A glutamate on one helix of a Hahellaceae sulfurtransferase sits next to a tryptophan-bearing loop, and much of the starting nanobody's CDR2 gathers around it. All structures and outcomes here are computed, and none has been tested in the laboratory.

Target sequence: MARTEFPTDKEGFLRDTRDWSESVAHELARAGSIELDPPRLKLLVAARDYYDQYGQAPLARSFVRHCQQQDPAVSSMTLMQYFPPSSQAGSSIKQICRIAGLPKPPGCL

Starting nanobody: QVQLQESGGGLVQAGGSLRLSCAASGSVPHILFVTWYRQAPGKQREWVATMTEYGNVIYASSVEGRFTLSRDNAKNTVYLQMNSLKPEDTAVYYCNLAQRSGRYWGQGTQVTVSS

Residues are numbered sequentially along each chain, not by an antibody scheme. The glutamate is the target's E22. Nearby, the binder's CDR1 rests on target W20 and S21, while CDR2 and the framework extend toward target L41, K42, V45 and Q70. CDR3 reaches target R18 and D52. Each mutant is built on the running best, initially the starting nanobody, and compared with it.

## Mutant 1: T52D/R100Q

T52D/R100Q probably impairs binding severely. Binder T52 donates a hydrogen bond to target E22, and binder R100 bonds to the backbone of target R18. The mutant cannot be placed reliably, so its contacts are unknown. Aspartate would replace a donor with a negative charge beside a carboxylate, a plausible problem, but either substitution could be responsible.

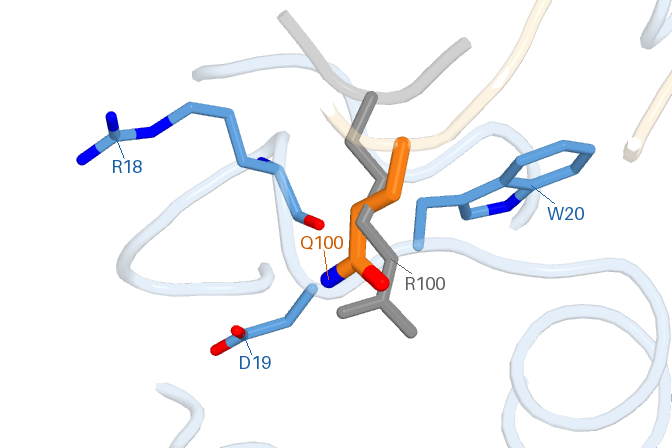
R100Q laid onto the earlier pose near target R18, D19 and W20, with the old side chain gray, the new one orange and target residues blue. Here and below, any dashes link polar atoms that lie close in one sampled model; the text goes by what most predictions agree on, which may be fewer bonds.

## Mutant 2: L32E

Should L32E be made, recognition of the target is expected to deteriorate sharply. Leucine at this CDR1 position lies against target W20 and S21, and with glutamate no dependable complex emerges. A carboxylate is likely a poor replacement for a nonpolar group beside an indole ring.

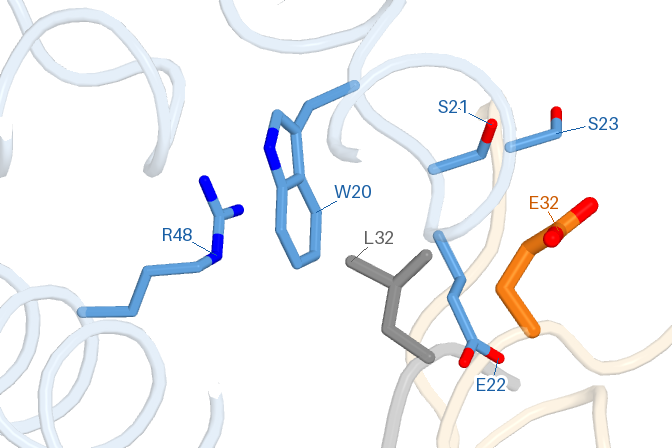
L32E with target W20, S21, E22, S23 and R48.

## Mutant 3: Y54L

Swapped into the running best, Y54L boosts predicted binding. The CDR2 tyrosine touches target E22, S23 and H26 and bonds to the S23 backbone. Leucine keeps only the packing and main-chain hydrogen bond with E22. Elsewhere, binder L32 leaves target S21, and binder E53 no longer holds its charge close to E22. That relief may contribute, though the contacts do not settle the cause. Y54L is carried forward.

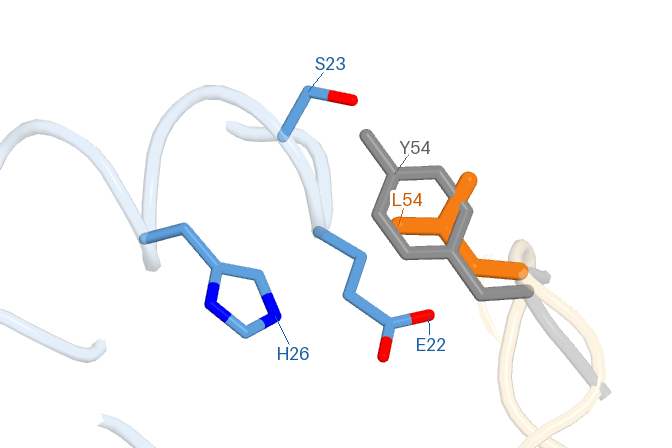
Y54L with target E22, S23 and H26.

## Mutant 4: T52H/I58W

As a variant of the running best, T52H/I58W is predicted to be a much weaker binder. Binder T52 bonds to and lies against target E22, while binder I58 rests on target L41 and K42. The mutant has no trustworthy placement. Both new side chains are larger rings, so crowding is plausible at either site.

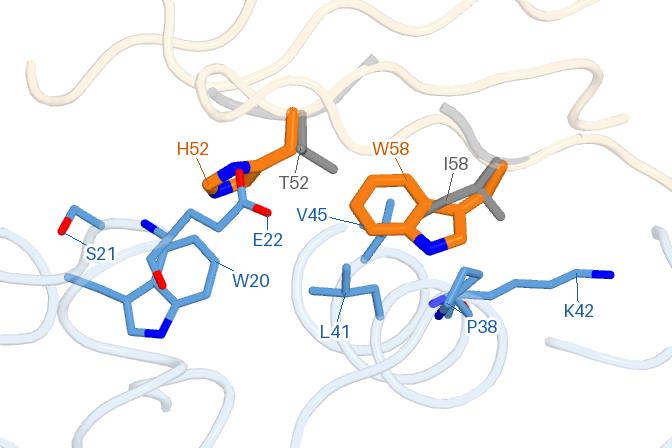
I58W and T52H laid onto the earlier pose, with target W20, S21, E22, P38, L41, K42 and V45.

## Mutant 5: L54V

L54V probably impairs binding. Valine retains leucine's packing and main-chain bond with target E22, but binder N56 loses touch with target L41. The shorter, beta-branched side chain may shift CDR2 subtly, although the local contacts show no difference.

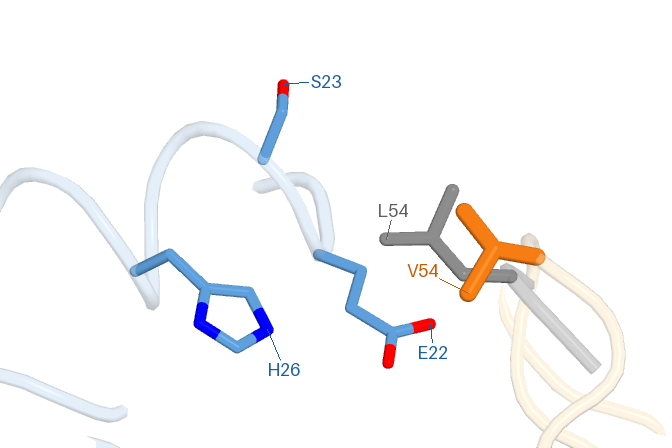
L54V with target E22, S23 and H26.

## Mutant 6: N56T

Should N56T be made, recognition is predicted to improve. The CDR2 asparagine bonds to target E22 and touches L41. Threonine gives up that bond in this model and lies against both P38 and L41, whose nonpolar surface may suit its methyl group. The gain comes even though binder E53 again approaches the charge of E22 and binder T52 stops packing there. N56T joins the running best.

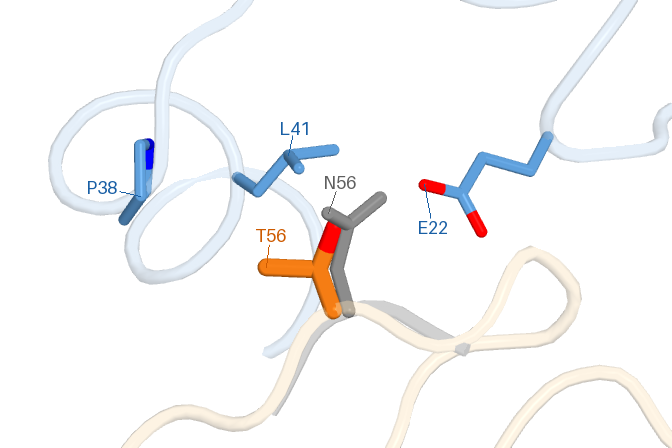
N56T with target E22, P38 and L41.

## Mutant 7: L54A/R103L

Swapped into the running best, L54A/R103L greatly impairs modelled binding. Binder L54 covers target E22, and R103 in CDR3 now forms salt bridges with target D49 and D52. No credible pose remains for the mutant. Alanine offers little packing surface and leucine cannot pair with aspartates, but the two effects cannot be separated.

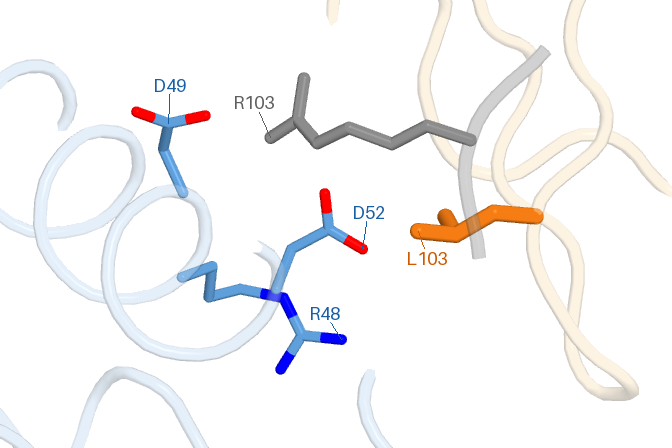
R103L with target R48, D49 and D52.

## Mutant 8: E53D/I58L

As a variant of the running best, E53D/I58L is a stronger predicted binder. The shorter acid at CDR2 position 53 loses its main-chain bond to target E22 but still bonds to that residue's backbone and now touches target S21. Binder L58 adds target P38 to the L41 and K42 contacts of isoleucine.

The wider interface shifts too. Binder Q44 bonds to target Q69, and binder R45 pairs with target D49. Binder F33 trades target V45 and R48 for S21, while binder L32 leaves W20. Neither substitution can be credited alone, and both are kept.

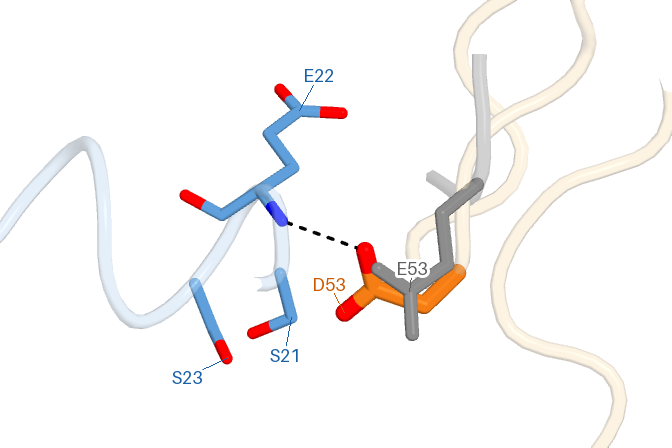
E53D with target S21, E22 and S23.

## Mutant 9: D53K/L54H

D53K/L54H probably weakens binding drastically. Binder D53 fits against target S21 and the E22 backbone, with binder L54 on E22 and S23. The mutant's position on the target is uncertain. Lysine might seem a natural partner for E22, but it cannot accept a backbone hydrogen bond as aspartate can. Histidine could equally be at fault.

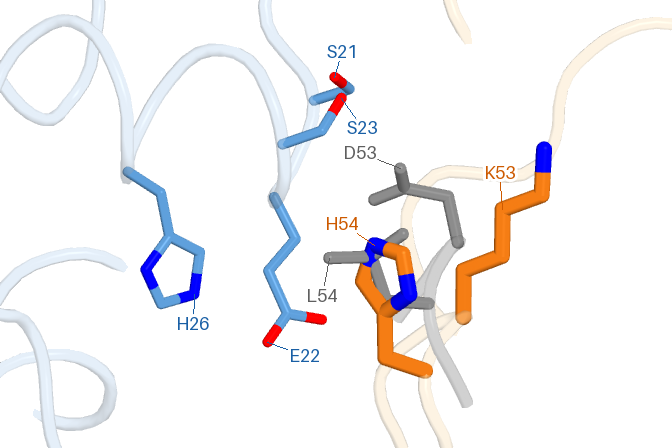
D53K and L54H with target S21, E22, S23 and H26.

## Mutant 10: L54V/Y59S

Should L54V/Y59S be made, recognition is expected to deteriorate. Valine touches target E22 but, unlike leucine, not S23. Serine at CDR2 position 59 preserves the main-chain bond to target K42. Binder E64 gains a salt bridge to K42, while binder R45 loses its bridge to target D49 and binder D53 stops packing on E22. Valine's earlier showing makes it the likelier cause, without clearing serine.

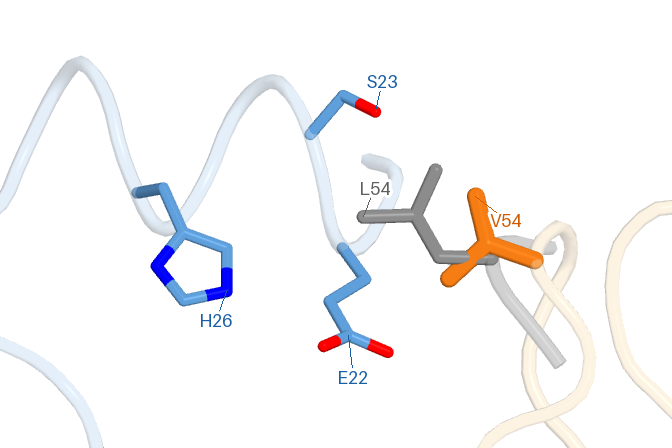
L54V with target E22, S23 and H26.

## Mutant 11: F33L/R100K

Swapped into the running best, F33L/R100K strengthens computed binding. In CDR1, leucine stays on target W20 and releases S21, which binder L32 now touches. In CDR3, arginine by this stage pairs with target D16 and D19, and lysine keeps only D19.

Binder D53 gains hydrogen bonds to target S21 and the S23 backbone, although its packing on E22 is lost, as is that of binder R103 on target D52. A smaller residue at 33 may let the binder settle around S21, but the pair is only tested together. Both substitutions are carried forward.

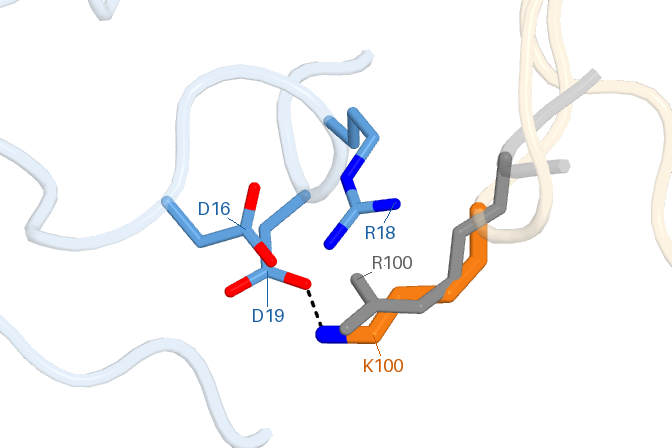
R100K with target D16, R18 and D19.

## Mutant 12: H30G

As a variant of the running best, H30G is predicted to bind about equally well. Neither residue at this CDR1 position has a persistent contact with the target, which fits the indifference. The running best keeps histidine.

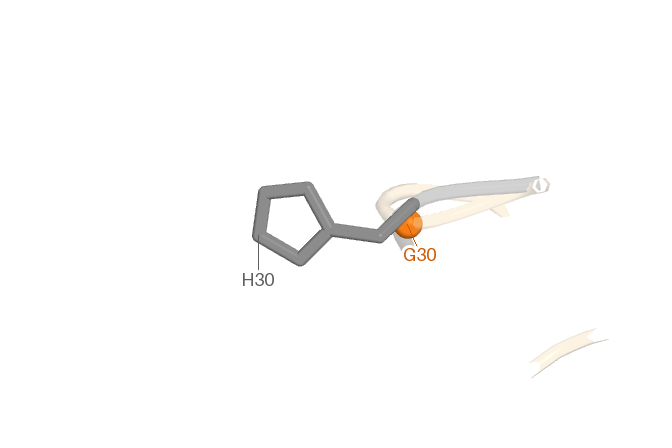
H30G, with no target residue near enough to draw.

## Mutant 13: R103K

R103K probably makes little difference to binding. Lysine reproduces arginine's salt bridge with target D52, suggesting that charge matters more here than the shape of the group carrying it. Arginine stays.

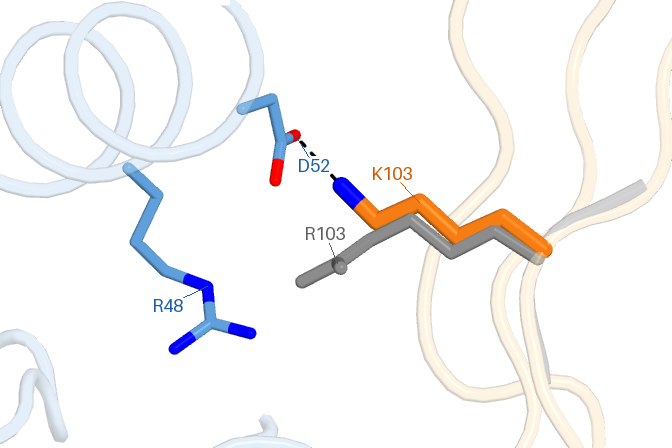
R103K with target R48 and D52.

## Mutant 14: L58W

Should L58W be made, predicted recognition falls steeply. Leucine lies on target P38 and L41, whereas tryptophan leaves P38 and covers L41, K42 and V45. Binder W47 exchanges its main-chain bond to target Q70 for packing, binder E46 leaves Q70, and binder D53 loses its bond to target S21. The large ring appears to displace the binder from interactions on both sides.

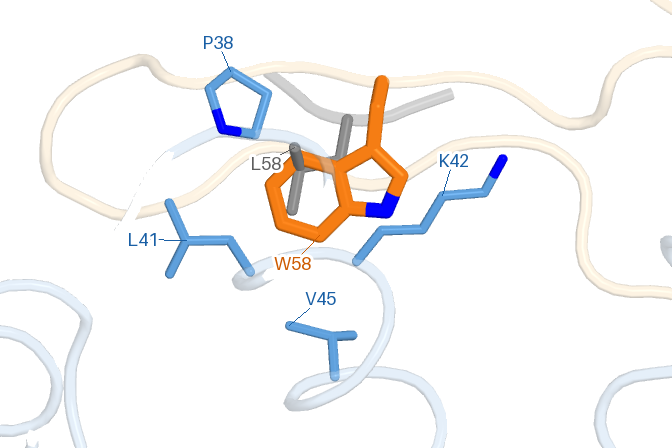
L58W with target P38, L41, K42 and V45.

## Mutant 15: Y59Q

Swapped into the running best, Y59Q leaves modelled binding essentially unaltered. This position bonds to target K42 through its main chain, which glutamine supplies just as tyrosine does. Tyrosine is retained.

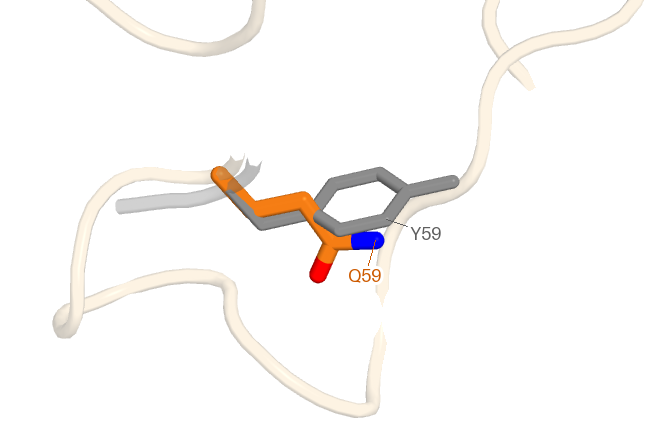
Y59Q, with no target residue close enough to be shown.

## Mutant 16: L54F/K100Y

As a variant of the running best, L54F/K100Y is expected to be a far weaker binder. The nanobody adopts a different pose. Binder position 54 moves from target E22 and S23 to K42, Q70 and D71, and position 100 exchanges its salt bridge with target D19 for contact with P39. Added bulk, lost charge or both may undermine the original arrangement.

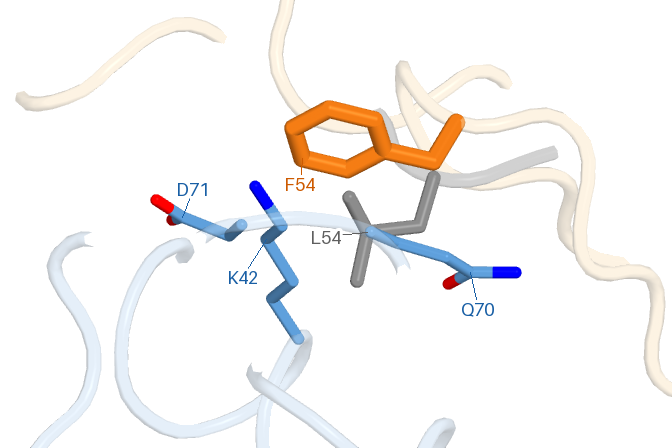
L54F with target K42, Q70 and D71, the old binder laid onto the new pose.

## Mutant 17: L58F

L58F probably impairs binding. Phenylalanine keeps target P38 and L41 and adds K42 and V45, and binder T50 and T56 also gain packing. Yet, as with tryptophan, binder E46 leaves target Q70 and W47 swaps its bond there for packing. Binder L32 also loses target S21. The milder penalty fits a smaller ring causing less displacement, and shows that more contact need not mean a better fit.

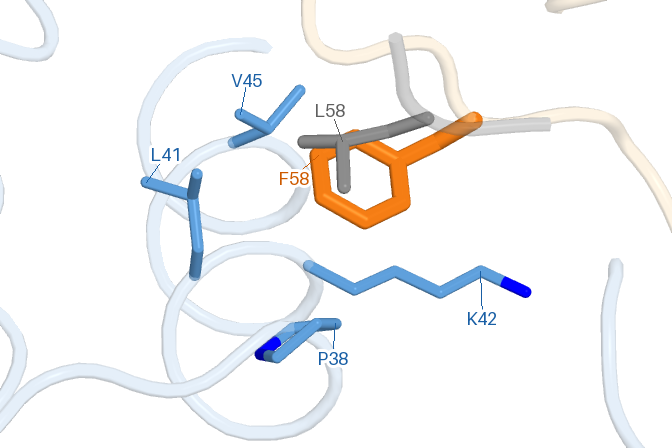
L58F with target P38, L41, K42 and V45.

## Mutant 18: D53N

Should D53N be made, recognition is predicted to deteriorate. Aspartate bonds to target S21 and S23 and to the backbone of E22 and S23, whereas asparagine only grazes these residues. Binder L32 leaves S21, while binder T50 and L58 gain contact with target V45 and binder S61 bonds to target D71. The carboxylate's ability to accept hydrogen bonds seems to outweigh its repulsion from E22.

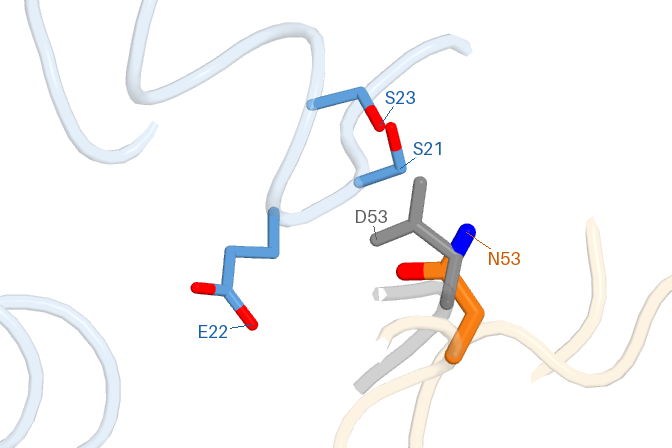
D53N with target S21, E22 and S23.

## What the predictions favor

The best design overall is mutant 11, which carries F33L/E53D/Y54L/N56T/I58L/R100K. It is predicted to bind far better than the starting nanobody, with a confidently modelled interface.

Final nanobody: QVQLQESGGGLVQAGGSLRLSCAASGSVPHILLVTWYRQAPGKQREWVATMTDLGTVLYASSVEGRFTLSRDNAKNTVYLQMNSLKPEDTAVYYCNLAQKSGRYWGQGTQVTVSS

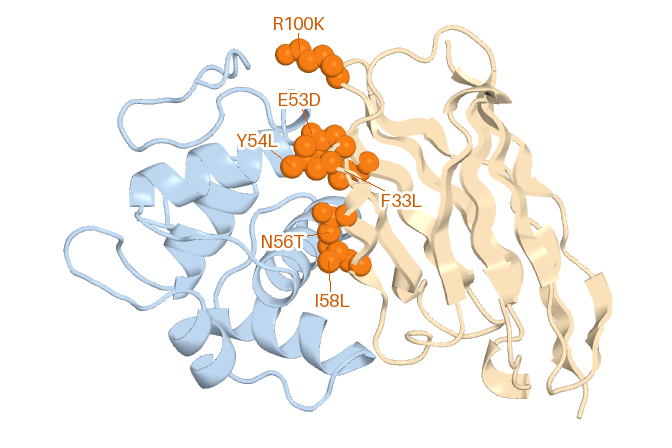
The final complex, with the target pale blue, the binder pale orange and side chains that differ from the start as orange spheres.

The predictions favor a CDR2 fitted closely around target S21, E22 and S23. Aspartate at binder position 53 accepts hydrogen bonds from this stretch, and leucine at 54 covers it, doing better than tyrosine or valine. Threonines at 52 and 56 both donate bonds to E22 in the final model.

On either side, medium-sized aliphatic residues are favored: binder L32 and L33 against target S21 and W20, and binder L58 against target P38 and L41. The framework adds support, with binder W47 on target K42 and V45 and both E46 and W47 meeting target Q70. Positive charges at binder 100 and 103 pair with target D19 and D52, and either lysine or arginine serves at 103. Binder positions 30 and 59 tolerate glycine and glutamine, respectively.

The predictions argue against glutamate at binder position 32, aromatic rings at 58 and neutralizing the aspartate at 53. Replacing T52 with aspartate or histidine, or removing either CDR3 charge, also looks risky, although that evidence comes only from paired substitutions.